How does a small helical protein grip a surface that mixes hydrocarbon with charge? Our target, a putative quinol monooxygenase from Ectobacillus, offers nonpolar side chains on its strands, flanked by helices bearing hydroxyls, amides and charged groups. A binder has to cover the greasy parts without stranding the polar ones.

The target sequence: MIIIHATLTIDATKEALFLQEITPLLEASRAEEGNISYTLTKNAQKENEFIMVEVWKDLRAVSAHNTSTHFTAFSENARDFVIAPIELKMYEASTLK

The starting design, a 77-residue minibinder: SEIKELAKEIFKAIEELAKAAKDAGASEDETERAKAIASFRFRALRLNTFVFGDEEEIVKAYKRVLSEYKELEKALQ

The two are predicted to dock like this:
Amino acid sequence: MIIIHATLTIDATKEALFLQEITPLLEASRAEEGNISYTLTKNAQKENEFIMVEVWKDLRAVSAHNTSTHFTAFSENARDFVIAPIELKMYEASTLK
Amino acid sequence: SEIKELAKEIFKAIEELAKAAKDAGASEDETERAKAIASFRFRALRLNTFVFGDEEEIVKAYKRVLSEYKELEKALQ
Repeated sequence: MIIIHATLTIDATKEALFLQEITPLLEASRAEEGNISYTLTKNAQKENEFIMVEVWKDLRAVSAHNTSTHFTAFSENARDFVIAPIELKMYEASTLK
Repeated sequence: SEIKELAKEIFKAIEELAKAAKDAGASEDETERAKAIASFRFRALRLNTFVFGDEEEIVKAYKRVLSEYKELEKALQ
């Protein structure tokens, strides 16, 4: 199981545009065979900070997502609303009981 | 556009890098890990394009990534 945290800092004046643009990405990513979950969160302690929490079955699923047309389409517009370097973390994990 | 074509070339270069690793004796797990790391790095670049002043600078950054992946492939041969 692979967990990804992608931290995005969004231009506060562009939040509505960001949420509009990311909705197709959320829907298409959740439909991918290897996706376990794909959740956009807002940091309650930082107004402009969002964290995408992604859970994937395996590394093949991660590679498929990273090269997908829906991710590519979203990324082409990222500079319209992203204003700071994105922080990306990837973990191998298993669920504890 | 040139950026879209370069992205396709980079995706192809990632597959060729994985193939070269397999041909050099990497396990299937090692090969899939290499693909995931390479695609994850390129994902980070695509989300950080705000740092570039114009399309020409984005093209240069993509060409650098493509060159790096091709050099890694060559090193495995």

The binder's second helix makes most of the contacts, with some help from its first. Every structure here is computed, and every change in binding is a model's prediction rather than a measurement.

## Step 1: L47->M

The L47->M variant is predicted to bind more strongly than the start. On the binder's second helix, leucine lies against the target's F71, F74, S75 and I86. Methionine keeps those neighbours and also reaches A78, so a longer, flexible chain seems to fill this largely nonpolar pocket better. We carry M47 forward.

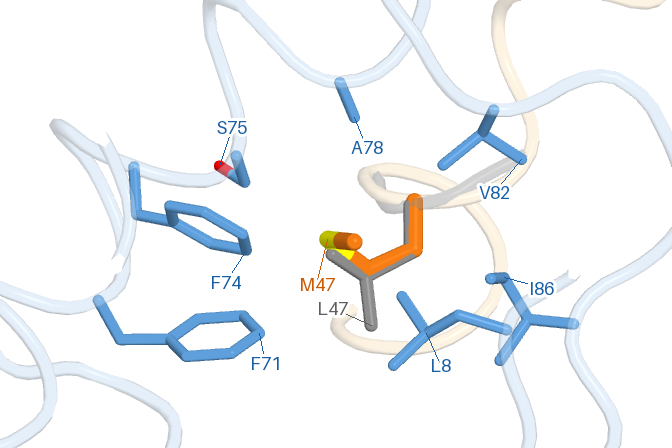
L47->M among target F71, F74, S75, A78 and I86, with the old side chain gray, the new one orange and target residues blue. Throughout, dashed lines are the polar contacts of just the one model drawn; the text counts only contacts that most of the models share.

## Step 2: E55->S and I58->K

Adding E55->S and I58->K should make binding much weaker, by the model's estimate. Both sit on the binder's third helix. I58 only grazes target R79, lysine has no lasting contact, and position 55 has none before or after. The contacts do not explain so large a drop. We keep neither substitution.

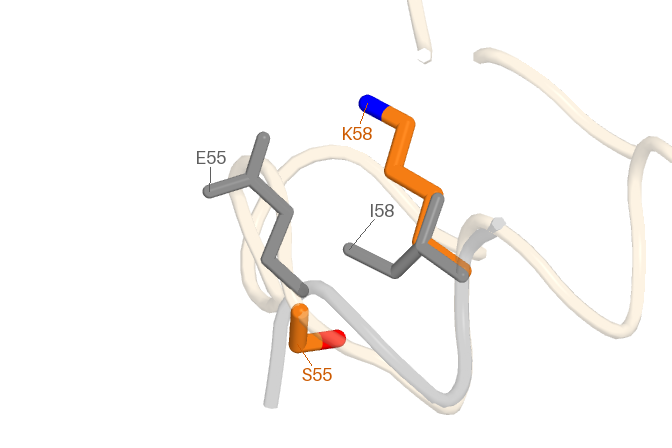
I58->K and E55->S, with the old binder laid onto the new pose and no target residue near enough to draw.

## Step 3: R43->Y and T49->N

With R43->Y and T49->N, predicted binding deteriorates sharply. Binder R43, midway along the second helix, forms a salt bridge with target E54 and a hydrogen bond to N66. Tyrosine makes neither, resting on F71, S75 and L88, while binder A36 and S39 lose their hydrogen bonds too. Position 49 merely brushes target R79 either way. The rigid ring may unseat the helix, though the pair prevents firm blame.

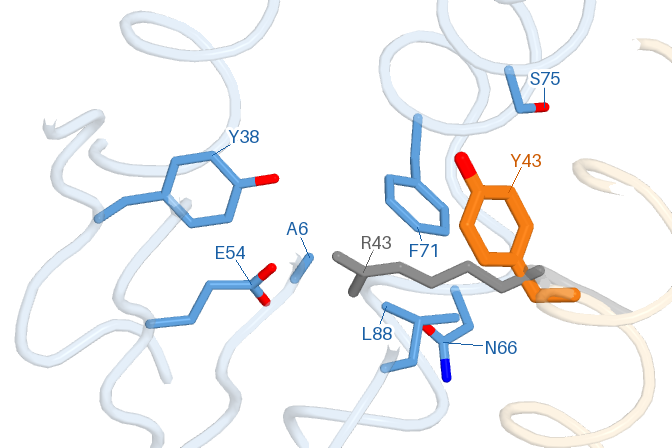
R43->Y near target E54, N66, F71, S75 and L88.

## Step 4: E28->D and D54->I

Against the best design so far, E28->D with D54->I loses heavily in predicted binding. Binder E28 had paired with target R60, and binder D54, in a loop, had lightly touched R79. The model cannot place this variant with confidence, so we have no new contacts to interpret and cannot say which substitution is responsible.

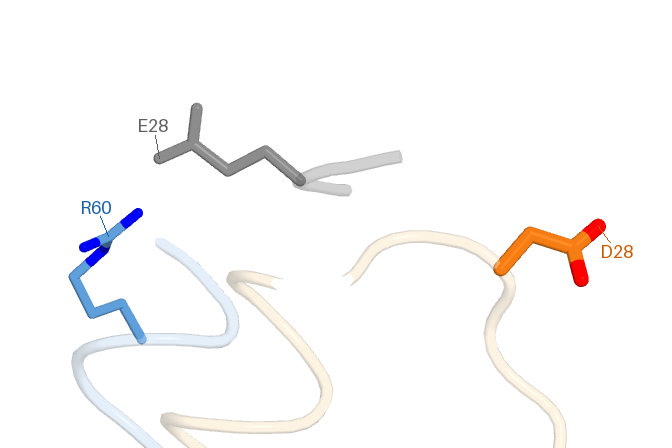
E28->D beside target R60, with the variant laid onto the earlier design's pose.

## Step 5: E28->Y and T49->D

The variant with E28->Y and T49->D probably binds less strongly, the model suggests. Aspartate gains a salt bridge to target R79, but tyrosine hardly reaches R60, and binder E32 loses its bridge to that arginine as well. Binder M47 also trades target F74 for L88. A new ion pair, then, need not bring a net gain.

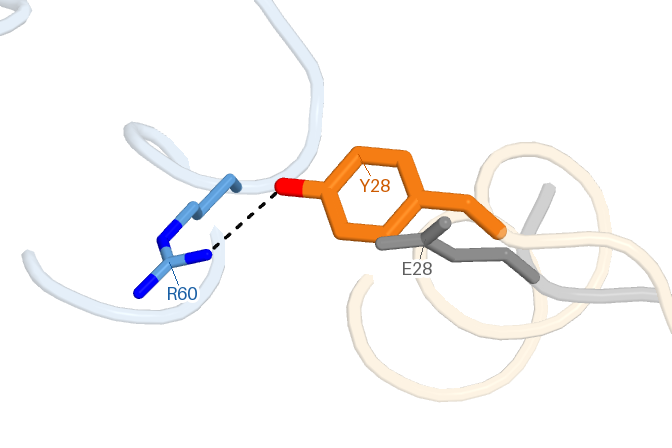
E28->Y beside target R60.

## Step 6: F11->E and S39->T

Adding F11->E and S39->T is expected to weaken binding greatly. Position 11, on the binder's first helix, still touches target T67, now with a charged group. Threonine stays against target N66 but lacks serine's hydrogen bond, and binder A36 and R46 lose hydrogen bonds nearby. The added methyl may crowd this spot, although the glutamate could also be costly.

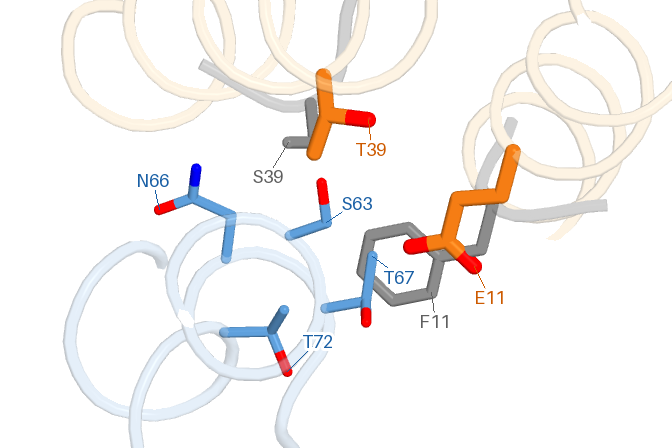
S39->T and F11->E near target S63, N66, T67 and T72.

## Step 7: F50->Y

With F50->Y, predicted binding holds steady. At the end of the binder's second helix, either ring lies across target R79 and the loop from V82 to P85. The hydroxyl finds no new partner and appears simply to be tolerated. We stay with phenylalanine.

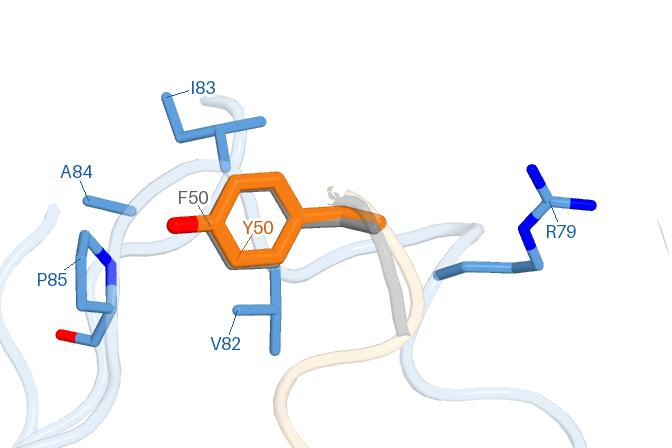
F50->Y against target R79, V82, I83, A84 and P85.

## Step 8: K35->Y and N48->S

Compared with the best design so far, K35->Y with N48->S falls far behind in predicted binding. Tyrosine keeps lysine's contact with target S63 and adds T67. Serine preserves asparagine's hydrogen bond to the backbone of target I86 but no longer packs against that residue. Either the bulky ring or the lost packing might matter, though these modest changes hardly account for the size of the loss.

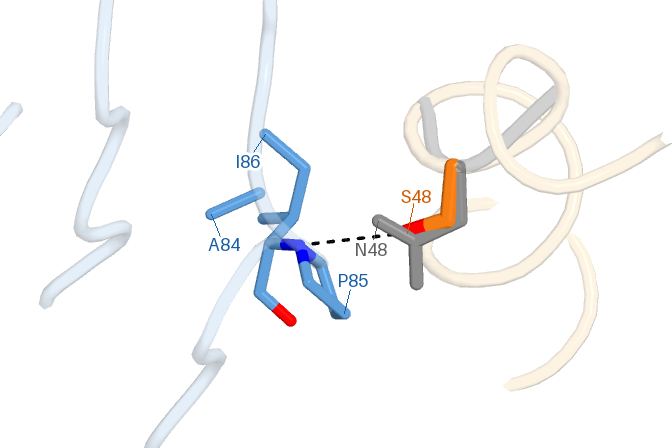
N48->S beside target A84, P85 and I86.

## Step 9: F11->I and E32->A

The variant with F11->I and E32->A is predicted to bind more strongly. Isoleucine takes over the ring's contact with target T67. Alanine still sits against target R60 without glutamate's salt bridge, and binder R46 gains contact with target S75. Smaller side chains may let the helices settle better, but we cannot divide the credit. Both join M47 in the best design so far.

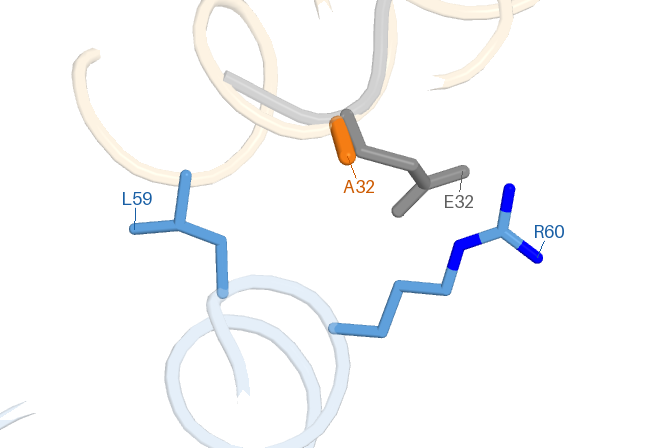
E32->A next to target L59 and R60.

## Step 10: E28->R and F50->V

Adding E28->R and F50->V should leave predicted binding about the same. Arginine replaces the salt bridge to target R60 with a close approach of like charges, and valine retains only I83 and A84 of the ring's partners. Meanwhile binder N48 and V51 reach target P85, and the backbone of T49 hydrogen-bonds to target R79, which may compensate. Neither substitution is kept.

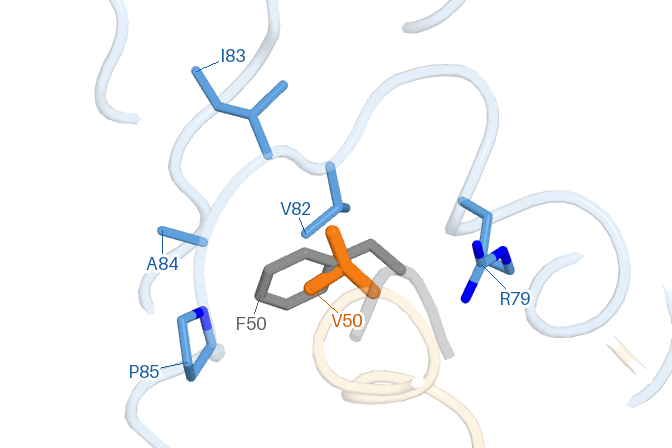
F50->V beside target R79 and the loop from V82 to P85.

## Step 11: K35->E and F40->M

With K35->E and F40->M, predicted binding improves. Position 35 reverses its charge and stays against target S63. Methionine keeps phenylalanine's nonpolar partners, target I4, V62, L88 and M90, while giving up polar N66. A flexible chain may suit that patch, or glutamate may suit the neighbourhood of target R60, though no salt bridge appears. The two go forward together.

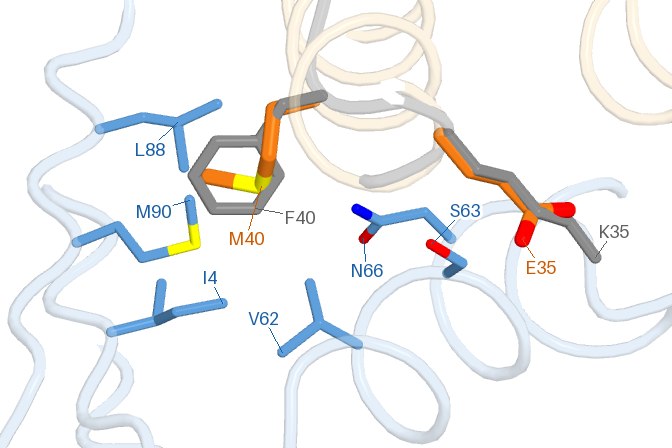
F40->M and K35->E near target I4, V62, S63, N66, L88 and M90.

## Step 12: S39->K

Against the best design so far, S39->K loses by a wide margin in predicted binding. Serine nestles against target N66 and hydrogen-bonds to it, whereas lysine bonds to S63 instead. Farther along, binder E28, R33 and E35 lose contacts with target R60, L59 and S63, respectively. Taken with the threonine variant, this suggests a tight spot suited to serine's small size and well-placed hydroxyl.

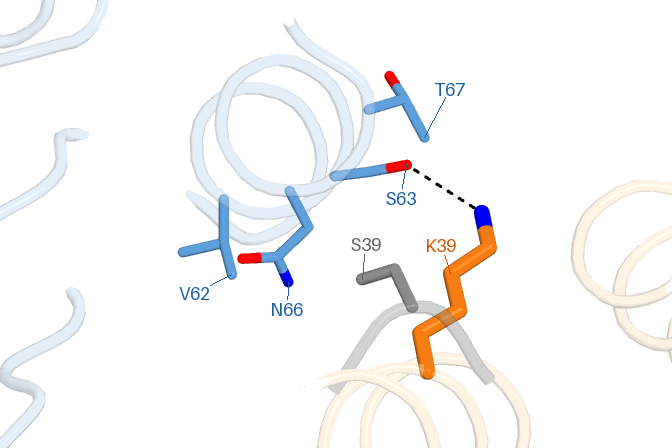
S39->K among target V62, S63, N66 and T67.

## Step 13: I11->Y and E35->L

The variant with I11->Y and E35->L is expected to bind less strongly. Tyrosine keeps target T67 and adds a hydrogen bond to T72, while leucine keeps S63 and reaches R60. Binder R46, however, slips off target S75. Restoring a ring at 11 or putting hydrocarbon on a polar surface could cost more than the new contacts return. We retain I11 and E35.

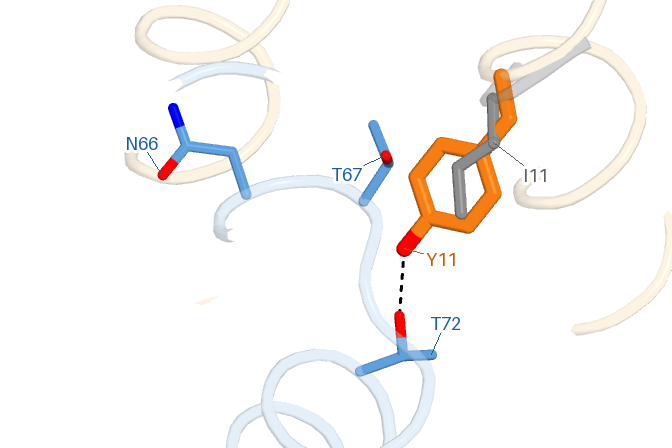
I11->Y near target N66, T67 and T72.

## Step 14: A32->Q

Adding A32->Q should make little difference to predicted binding. Glutamine rests on target R60 just as alanine does, with no new hydrogen bond. This position apparently has room for a longer neutral chain but gains nothing from it, so alanine stays.

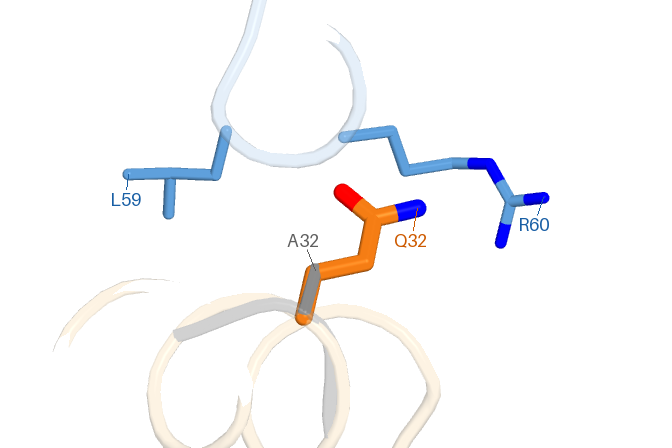
A32->Q next to target L59 and R60.

## Step 15: E35->W and R43->N

With E35->W and R43->N, predicted binding drops steeply. Tryptophan, for all its bulk, touches only target S63, as glutamate did. Asparagine keeps the hydrogen bond to target N66 and contact with F71, but reaches neither E54 nor L88. Binder M40 also loses target V62 and M90, and E28 loses its salt bridge. A short polar chain may underfill the site at 43, or the large ring may displace the helix.

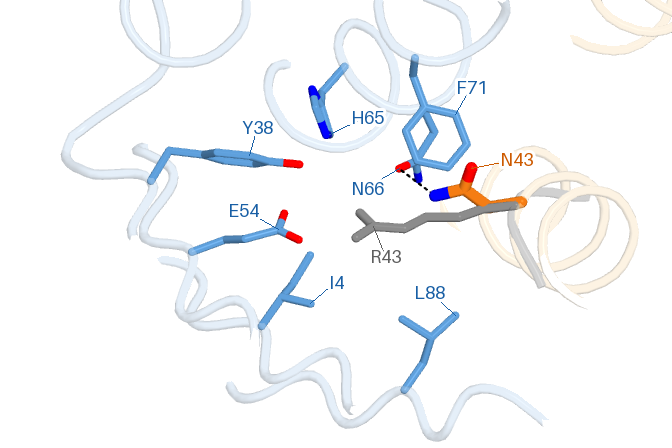
R43->N among target E54, H65, N66, F71 and L88.

## Step 16: R43->L

Against the best design so far, R43->L roughly ties in predicted binding. Leucine gives up both the salt bridge to target E54 and the hydrogen bond to N66, yet still packs against N66, F71 and L88. So arginine's charge seems dispensable. Tyrosine lost N66 and asparagine lost L88, which hints that spanning this pocket matters, though both came with a second substitution. We keep arginine.

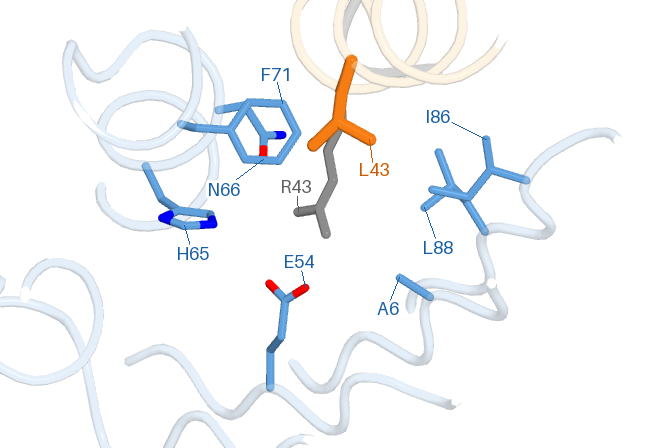
R43->L among target E54, N66, F71 and L88.

## Step 17: E28->S

The E28->S variant is predicted to bind about as strongly. At the start of the binder's second helix, a hydrogen bond to target R60 replaces the salt bridge. Since arginine was also accepted here, this ion pair probably contributes little, and its absence alone is unlikely to explain the earlier losses involving position 28. Glutamate remains.

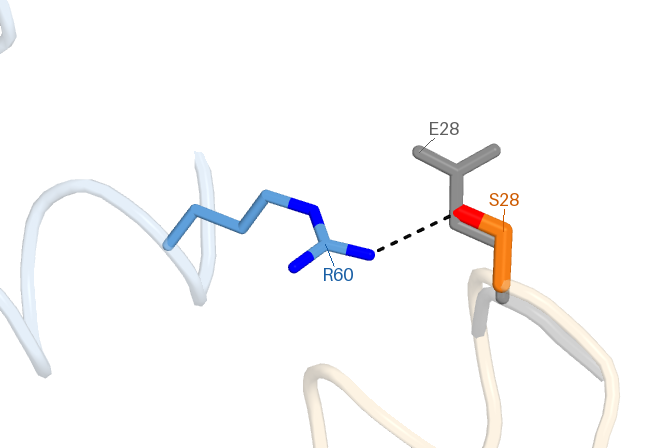
E28->S beside target R60.

## What this target wants

The best design overall comes from step 11 and carries F11->I, E32->A, K35->E, F40->M and L47->M. It is predicted to bind far more strongly than the start, with a confidently modelled interface.

Its sequence: SEIKELAKEIIKAIEELAKAAKDAGASEDETARAEAIASMRFRALRMNTFVFGDEEEIVKAYKRVLSEYKELEKALQ

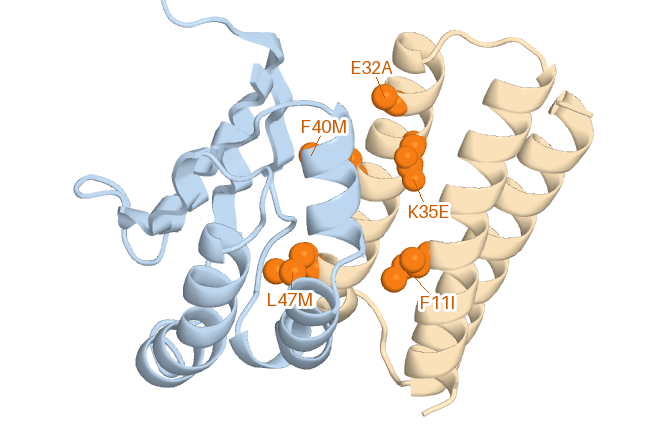
The final complex, with the target pale blue, the binder pale orange and side chains that differ from the start as orange spheres.

The predictions favor a helix that lays flexible, nonpolar side chains into the target's hydrophobic patches. Methionine at binder position 47, by target F71, F74, A78 and I86, is the one gain shown in isolation. Methionine at 40 covers target I4, V62, L88 and M90, though it shares its credit with E35. Between them, position 43 accepts arginine or leucine, both spanning target N66, F71 and L88. Position 39 favors a small serine bonded to N66. Binder R33, A36, R46 and N48 supply further polar links, but none was varied alone.

The edges look more forgiving. Position 50 takes phenylalanine or tyrosine against the target's loop, 32 takes alanine or glutamine, and 28 does not need its charge. Isoleucine at 11 and glutamate at 35 are favored as members of their pairs.

The clearest thing to avoid is lysine at 39. Threonine there, aromatic rings at 35, tyrosine or asparagine at 43, and the paired substitutions on the third helix also warrant caution, though none of those residues was tested alone. Overall, the predictions favor a close fit along the middle of the helix over added bulk or extra salt bridges at its edges.